Researcher: The target is a universal stress protein from Hyphomicrobiales: MAGGKRLLCCVNGSAHAVRAVELACRLGPALGLGLTFLVVNHLRSASGFPPIRALQPEEAKEILDTAVRYARTHGIHDVGAEALEAADVAACVLDYARTRDIEHIVVGTGNPPFIGRLLIGSVSEAIVSGAHCPVTVAR

The starting antibody Fv, with its heavy (HC) and light (LC) chains each numbered sequentially, is: VH: QVQLKESGPGLVAPSQSLSITCTVSGFSLTDYSVHWVRQPPGKGLEWLGVIFSNGNTAYNSALMSRLSINRDNSKSQVFLKLNSLQTDDTAIYYCARLEFLGDEALNYWGQGTLVTVSA VL: DIQMTQSPASLSASVGETVTITCRASENIKKFVAWYQHKQGKSPQLLVYNAKNLAEGVPSRFSGSGSGTQFSLKINSLQPEDFGSYYCQHDYDAPFTFGGGTKLEIK

In silico complex, binder last:
């Protein structure tokens, strides 16, 4: 159906990701776009130590499986999933979107460290600032 | 409060068509899928079909040639139609909103309506 | 279509006993199984979703387990109100089929 035109939904294990998945499943069909769910497992590194994953590989898979199941149970059959690892999560998302000709990005608000002034997490903010295509932040 | 209620004909003759209306309140049909399930007397639950929030449908493969599901979003109504009725279509018919995302299970059932197919 | 094979079809047990009901999917459905209790004259009620998550208000004596193709519902310390029928359903991909059911009778 929607051959090469896709909406990218960035997911993690937080409650904010639920909103992003829900919104992506409404927006994708409305825009005539297939869906791709993406989890980027953050790699932290310190000098002299191997990188540490933020998520176990099983956790990343489970996040994606849950998102795909949501799409299928909401009538969306053109859905794909990708798990990537990166030290710079926002840069990874932006590079993926550019190289795969993503037409729209949906992100959650992220995990803001404090109540009050911060309405969006630093990763989501970087994606909004650097995207080549429209970005919707799900609240 | 989320509620669903089935309204059906009660008694229908064989070879006729069954129409059941599910009236919903507390949510928009454009936000949630509505499922149809039936239970024939003395038998188990049988999933019939779904109308998704985007308007697409999916059906039980055994019934899909006789079954259709439609909706009127402005009236908050979902319609089940089953053609070419047989006596083994006698069942309690339910509509339900079944939702499983994240840590929540948002699972709401109507009370069911009995439909008897008899001459 | 994904088939759900549920066993046993019927089961008798005494108050205080522990029972286990099983459900097998014809293909890998990950964790995407729900368990329902259905009493005559009432609507089905969700007990467990995503294989092991207890629905709101369900007593802790109920538990679910499994993944892939094999799933179980366990009821510890059976109570008189637990009699009725139990069903598994997958919600992995349409059609969202039910298992054949288990009728639980309390001795």
């Amino acid at each position: 159906m929607a051959g090469g035109k896709r909406l990218l939904c960035c997911v993690n294990g937080s409650a904010h990701a639920v909103r992003a998945v829900e919104l992506a499943c409404r927006l994708g069909p409305a825009l005539g776009l297939g869906l791709t769910f993406l989890v980027v497992n953050h790699l932290r590194s310190a000098s002299g130590f191997p990188p540490i994953r933020a998520l176990q590989p099983e956790e990343a898979k489970e996040i994606l499986d849950t998102a795909v199941r949501y799409a299928r149970t909401h009538g969306i059959h053109d859905v794909g999933a990708e798990a990537l690892e990166a030290a710079d999560v926002a840069a990874c998302v932006l590079d993926y979107a550019r190289t795969r000709d993503i037409e729209h990005i949906v992100v959650g608000t992220g995990n803001p460290p404090f109540i009050g002034r911060l309405l969006i997490g630093s990763v989501s903010e970087a994606i909004v600032s650097g995207a080549h295509c429209p970005v919707t932040v799900a609240r | 409060q989320v509620q669903l209620k089935e309204s059906g004909p009660g008694l229908v003759a064989p070879s006729q068509s069954l129409s059941i209306t599910c009236t919903v309140s507390g949510f928009s049909l454009t936000d949630y899928s509505v499922h149809w399930v039936r239970q024939p007397p003395g038998k188990g639950l049988e999933w019939l079909g779904v109308i998704f929030s985007n308007g697409n449908t999916a059906y039980n493969s055994a019934l899909m040639s006789r079954l259709s599901i439609n909706r009127d979003n402005s009236k908050s109504q979902v319609f089940l139609k089953l053609n070419s009725l047989q006596t083994d279509d006698t069942a309690i018919y339910y509509c339900a909103r079944l939702e499983f995302l994240g840590d929540e299970a948002l699972n709401y059932w109507g009370q069911g309506t009995l439909v008897t197919v008899s001459a | 279509d994904i088939q759900m094979t549920q066993s046993p079809a019927s089961l008798s047990a005494s108050v205080g006993e522990t029972v286990t009901i099983t459900c097998r999917a014809s293909e890998n459905i990950k964790k995407f199984v729900a368990w329902y209790q259905h009493k005559q004259g009432k609507s089905p009620q969700l007990l467990v979703y995503n294989a092991k998550n207890l629905a709101e208000g369900v007593p802790s004596r109920f538990s679910g387990s499994g993944s892939g193709t094999q799933f179980s519902l366990k009821i510890n310390s059976l109570q008189p109100e637990d009699f009725g029928s139990y069903y598994c359903q997958h919600d992995y991909d349409a059609p969202f089929t039910f298992g054949g059911g288990t009728k639980l009778e309390i001795k």

Modeller: All structures here are computed, and each change in binding reflects how a prediction model rates the variant's interface, not a measurement.

Researcher: The first trial is HC S33L/L101P. Ser33 in CDR-H1 hydrogen-bonds to the backbone of target Thr73, and Leu101 in CDR-H3 rests against target Val18 and Tyr70. What happens?

Modeller: The pair is expected to reduce affinity sharply, and no reliable binding arrangement emerges. Leucine lacks serine's hydroxyl and proline constrains the loop, so either could be responsible. The starting sequence remains the working design.

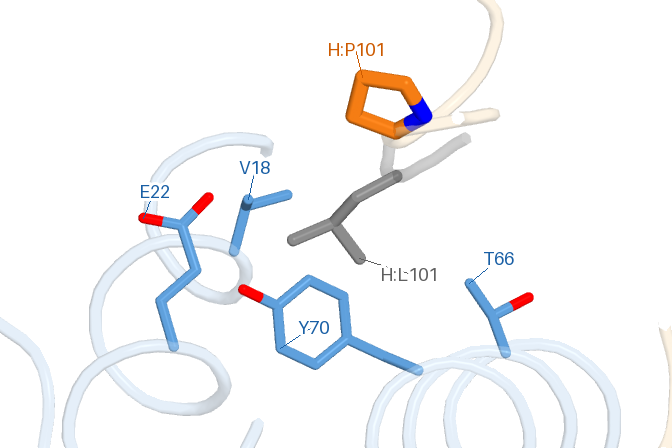
HC L101P near target Val18, Glu22, Thr66 and Tyr70, with the old side chain gray, the new one orange and target residues blue. In every panel, a dashed line is a polar contact in that particular model; the discussion ignores those that don't recur across predictions.

Researcher: What about HC S53T? This CDR-H2 serine only grazes target His74.

Modeller: It is expected to reduce affinity greatly and is dropped. The complex becomes uncertain, which the loss of so faint a contact would not explain.

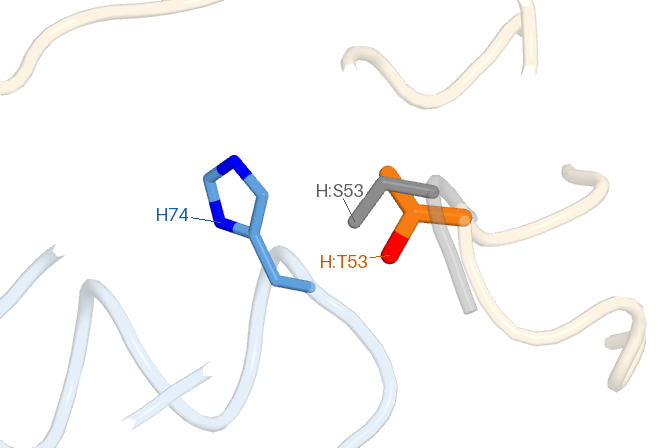
HC S53T beside target His74.

Researcher: Next door, HC Phe52 lies against target Thr73, His74 and Gly75. How does F52L fare?

Modeller: Leucine is expected to reduce affinity, so Phe52 stays. The variant cannot be placed with confidence. A flat ring may cover this helix end better than a smaller, branched side chain.

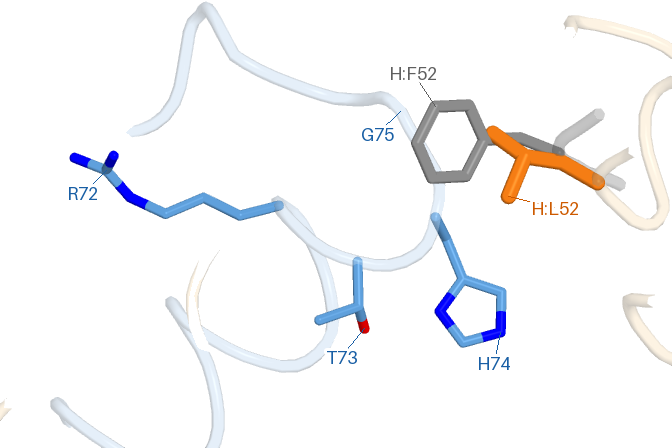
HC F52L with target Arg72, Thr73, His74 and Gly75.

Researcher: HC Phe100 in CDR-H3 hydrogen-bonds through its backbone to target Arg69. What does F100Q do?

Modeller: Predicted affinity is essentially unchanged, and the substitution is not kept. Glutamine makes the same backbone bond, which probably explains the tolerance, although HC Asn56 loses its bond to the backbone of target Gly75.

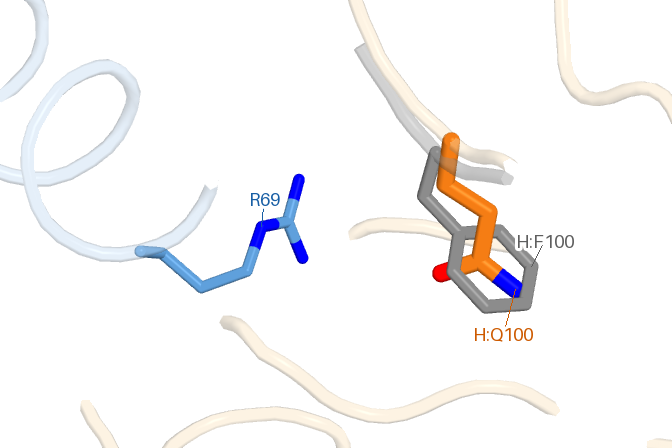
HC F100Q beside target Arg69.

Researcher: Consider LC F32W/D91W. Phe32 in CDR-L1 contacts target Asp65, Thr66 and Arg69, while Asp91 in CDR-L3 forms a salt bridge with that arginine.

Modeller: Together they are expected to reduce affinity severely, and both are discarded. There is no dependable structure to inspect. Two tryptophans might crowd the arginine, and its acidic partner is gone, but these effects cannot be separated.

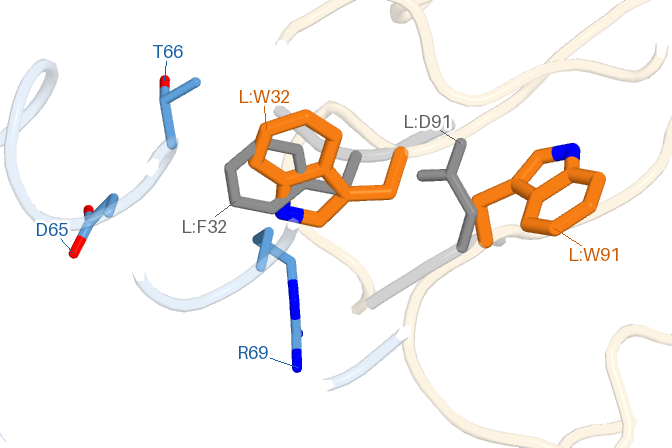
LC F32W/D91W with target Asp65, Thr66 and Arg69.

Researcher: And LC F32L alone, replacing the ring that meets those three target residues?

Modeller: This too is expected to reduce affinity greatly, leaving the binding mode unresolved. Phe32 stays. An aromatic face can span a helix surface and interact with arginine's positive charge, which leucine may be unable to match.

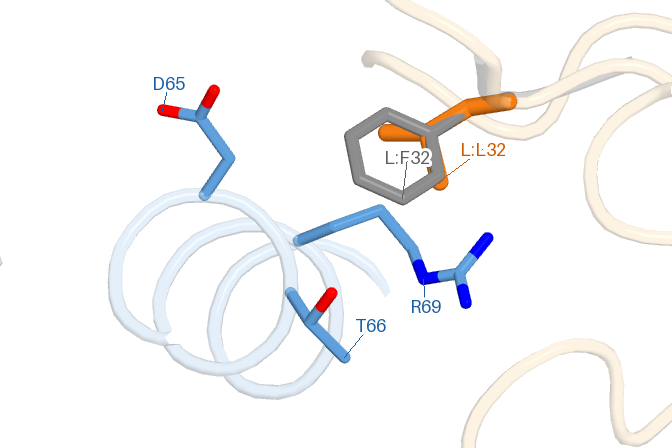
LC F32L, overlaid on the earlier design's pose, with target Asp65, Thr66 and Arg69.

Researcher: In CDR-L3, LC Asp93 sits against target Arg72 and LC Phe96 against target Thr73. What comes of D93N/F96Y?

Modeller: The combination is expected to reduce affinity steeply and is set aside. No trustworthy complex results. Removing a negative charge beside arginine could matter, as could fitting a hydroxyl into a close contact.

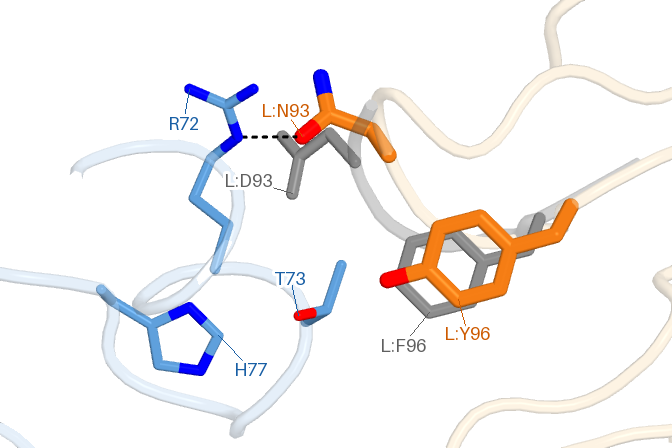
LC D93N/F96Y with target Arg72, Thr73 and His77.

Researcher: The next trial pairs HC L101F with LC Y92F. Leu101 touches target Val18 and Tyr70, and Tyr92 in CDR-L3 hydrogen-bonds to target Arg72.

Modeller: These are expected to enhance affinity, and both enter the working design. HC Phe101 reaches target Val21 and Thr66 as well as Val18 and Tyr70. LC Phe92 loses the hydrogen bond and only brushes target Arg69 and Arg72, while LC Asp91 settles against Arg69. Broader hydrophobic contact is a plausible reason, though neither substitution is isolated.

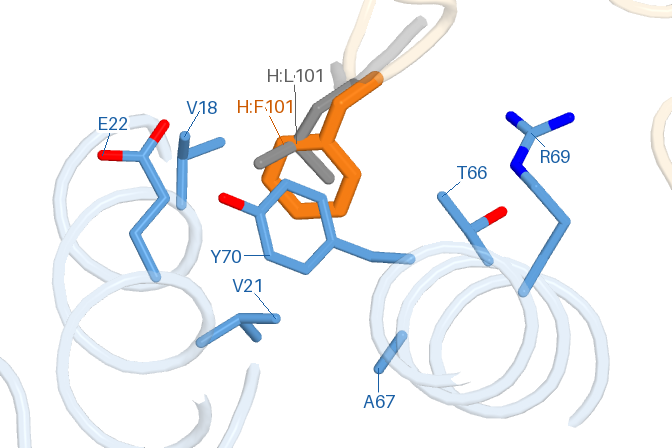
HC L101F among target Val18, Val21, Glu22, Thr66, Ala67, Arg69 and Tyr70.

Researcher: From there, what about HC F52L with LC F92Y? Phe52 covers target Thr73 through Gly75, and Phe92 lightly touches the two arginines.

Modeller: That is expected to reduce affinity substantially, so both phenylalanines remain. The docking is uncertain. The result fits the earlier setback with HC Leu52, but the share due to LC Tyr92 is unknown.

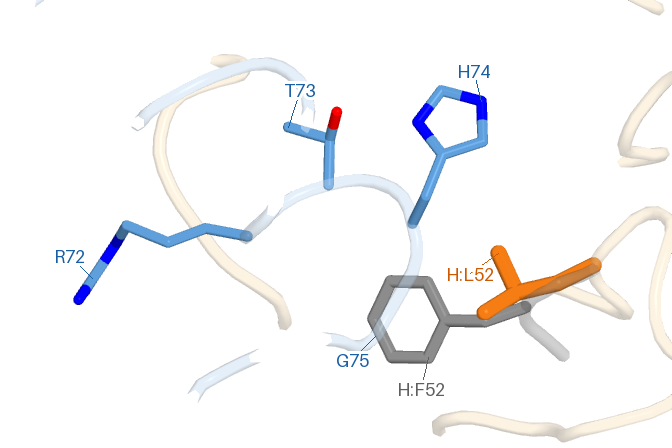
HC F52L in this variant, with target Arg72, Thr73, His74 and Gly75.

Researcher: Now take HC D31E/F101E. Asp31 in CDR-H1 skims target Arg26 and His74, and Phe101 contacts target Val18, Val21, Thr66 and Tyr70.

Modeller: The pair is expected to enhance affinity and is carried forward. Glu31 has no lasting target contact, while Glu101 touches target Thr66 and forms a salt bridge with Arg69. HC Phe100 gains contact with target Thr73, and LC Asp91 packs less closely against Arg69. The new charge pair may offset the lost hydrophobic contact, but the gain belongs to the two substitutions together.

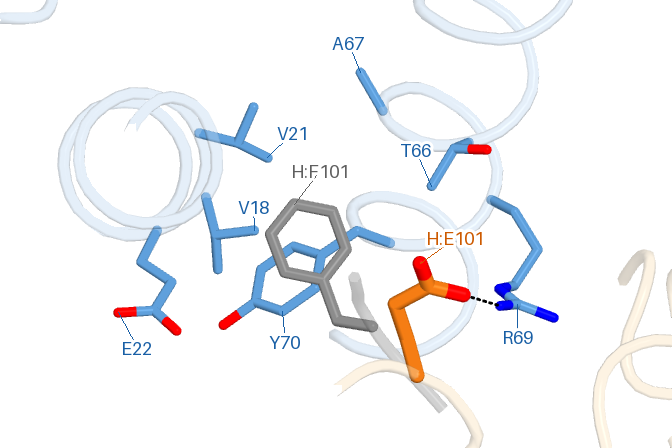
HC F101E among target Val18, Val21, Glu22, Thr66, Ala67, Arg69 and Tyr70.

Researcher: HC Asn54 in CDR-H2 now hydrogen-bonds to the backbone of target His74 and Gly75 and leans on that glycine. How does N54L compare?

Modeller: It is expected to enhance affinity and joins the working design. Leucine gives up those bonds and nestles against target Pro29 and Ile76. Covering this nonpolar patch is probably worth more than hydrogen bonds that water could also supply.

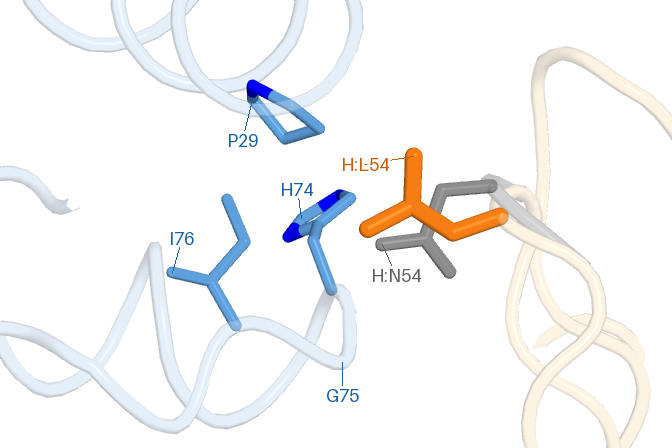
HC N54L with target Pro29, His74, Gly75 and Ile76.

Researcher: What does LC F32L do in this background, where Phe32 still meets target Asp65, Thr66 and Arg69?

Modeller: Once more it is expected to reduce affinity sharply, with no well-defined complex, and it is not adopted. The gains elsewhere apparently cannot make up for the ring.

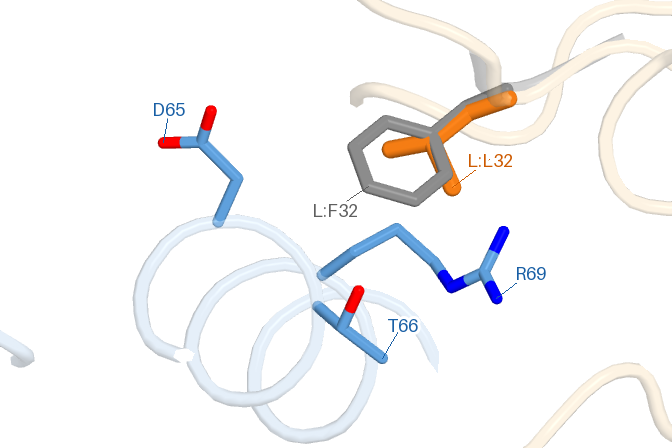
LC F32L, superimposed on the preceding design's pose, with target Asp65, Thr66 and Arg69.

Researcher: How about HC E99S with LC D93W? Glu99 in CDR-H3 hydrogen-bonds to target His74, and Asp93 lies against target Arg72.

Modeller: They are expected to reduce affinity greatly, and neither is kept. The model cannot settle on an arrangement. Serine may be too short to reach the histidine, and tryptophan puts bulk where there was a charge. Both variants lacking LC Asp93 fare badly, but each carries a second substitution.

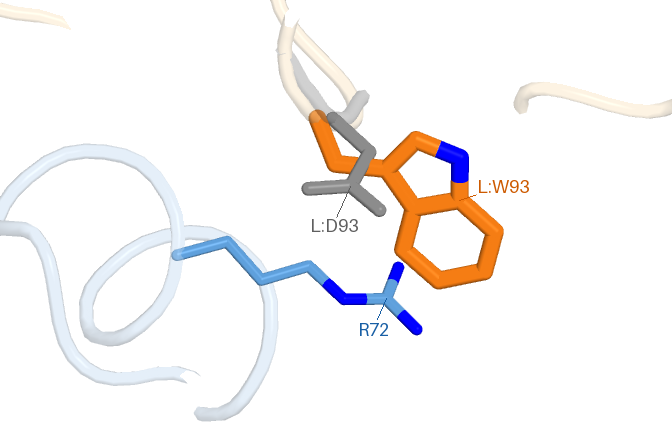
LC D93W, overlaid on the earlier design's pose, beside target Arg72.

Researcher: HC Asp103 in CDR-H3 has no persistent contact with the target. What is the effect of D103E?

Modeller: Affinity is expected to stay about the same, so Asp103 is retained. Glutamate keeps the charge and likewise finds no regular partner on the target.

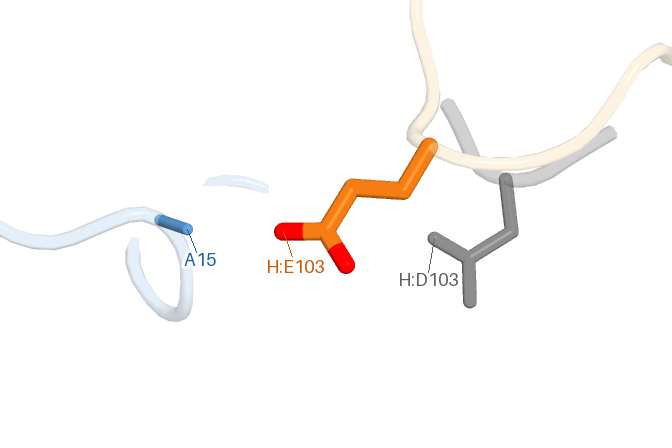
HC D103E with target Ala15.

Researcher: And HC E101F/D103E? Glu101 touches target Thr66 and pairs with Arg69, while Asp103 stays clear of the target.

Modeller: No real change in affinity is expected, and the working design stands. Phe101 contacts target Val18, Thr66 and Tyr70, and Glu103 remains unengaged. LC Asp91 regains its packing with target Arg69, while HC Phe100 loses target Thr73. Since D103E alone is neutral, the ring and the acid seem comparable at HC 101, which cautions against crediting the earlier gain to Glu101 alone.

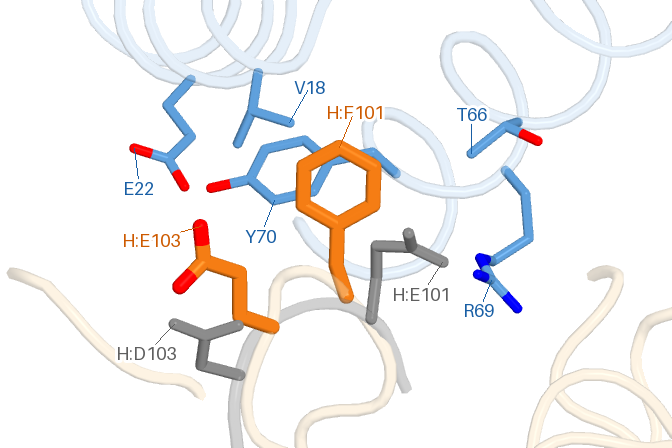
HC E101F/D103E with target Val18, Glu22, Thr66, Arg69 and Tyr70.

Researcher: HC E101K reverses the charge of that glutamate, which contacts target Thr66 and Arg69. What follows?

Modeller: Lysine is expected to enhance affinity and goes into the working design. It lies along target Glu22 and forms a salt bridge with it. HC Ser33 recovers its bond to the backbone of target Thr73, and LC Asp91 packs against Arg69 again, though HC Phe100 loses its contacts with both. Lysine may do better because it engages a fresh acidic partner, whereas glutamate shares an arginine already paired with LC Asp91.

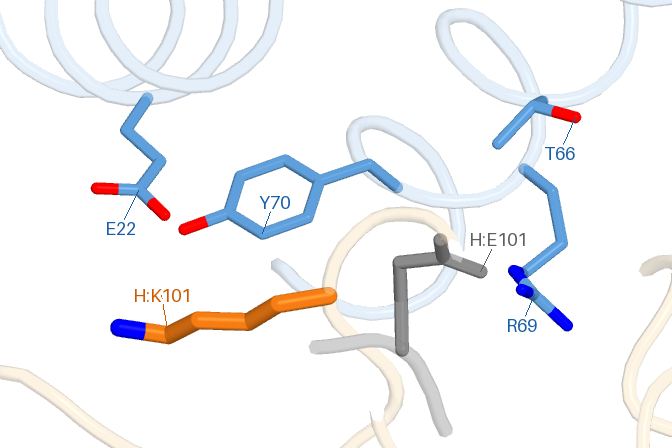
HC E101K with target Glu22, Thr66, Arg69 and Tyr70.

Researcher: What about HC L106R/N107D? Neither of these CDR-H3 residues holds a contact with the target.

Modeller: The pair is expected to reduce affinity and is left out. The new residues do not engage the target either, so contacts offer no explanation. Charges at the loop's base might disturb its shape.

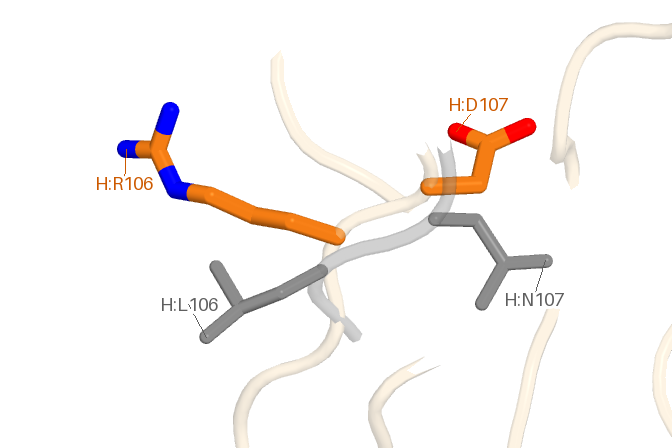
HC L106R/N107D, with no target residue close enough to show.

Researcher: Which design is best overall?

Modeller: The one carrying HC D31E/N54L/L101K and LC Y92F. It is expected to enhance affinity greatly over the start, and its interface is predicted with confidence. Its sequence is: VH: QVQLKESGPGLVAPSQSLSITCTVSGFSLTEYSVHWVRQPPGKGLEWLGVIFSLGNTAYNSALMSRLSINRDNSKSQVFLKLNSLQTDDTAIYYCARLEFKGDEALNYWGQGTLVTVSA VL: DIQMTQSPASLSASVGETVTITCRASENIKKFVAWYQHKQGKSPQLLVYNAKNLAEGVPSRFSGSGSGTQFSLKINSLQPEDFGSYYCQHDFDAPFTFGGGTKLEIK

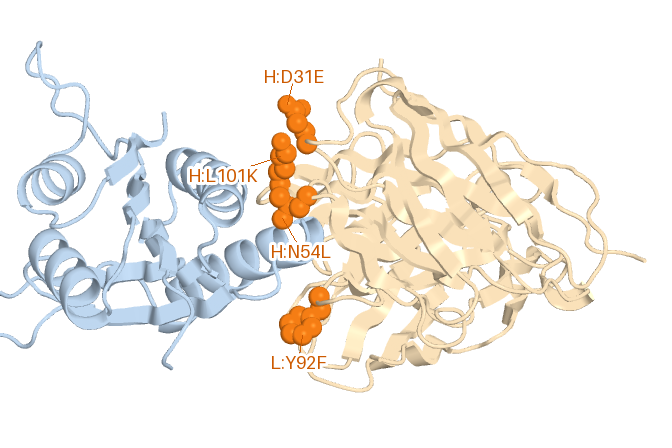
The final complex, with the target pale blue, the binder pale orange and side chains that differ from the start as orange spheres.

Researcher: What does this target want from a binder?

Modeller: The predictions favor preserving a grip on the target helix from Glu62 to His74 and the loop after it. Aromatic rings matter at LC Phe32, against target Asp65, Thr66 and Arg69, and at HC Phe52, over target Thr73 through Gly75. The two gains traceable to single substitutions come from a hydrophobic leucine at HC 54, facing target Pro29 and Ile76, and a positive lysine at HC 101, facing target Glu22.

Around these, the modelled interface matches charges: LC Lys30 and Lys31 pair with target Asp65 and Glu62, and LC Asp91 with target Arg69. HC Ser33, Asn56 and Glu99 supply hydrogen bonds near the helix end, while LC Asp93 and Phe96 meet target Arg72 and Thr73. None of these is tested alone, so their individual worth is uncertain.

The predictions argue against leucine at LC 32 or HC 52, threonine at HC 53, and the paired charges at HC 106 and 107. Combinations that put tryptophan beside the target's arginines, or proline at HC 101, also fare poorly. HC 100 tolerates glutamine and HC 103 glutamate, with no predicted benefit.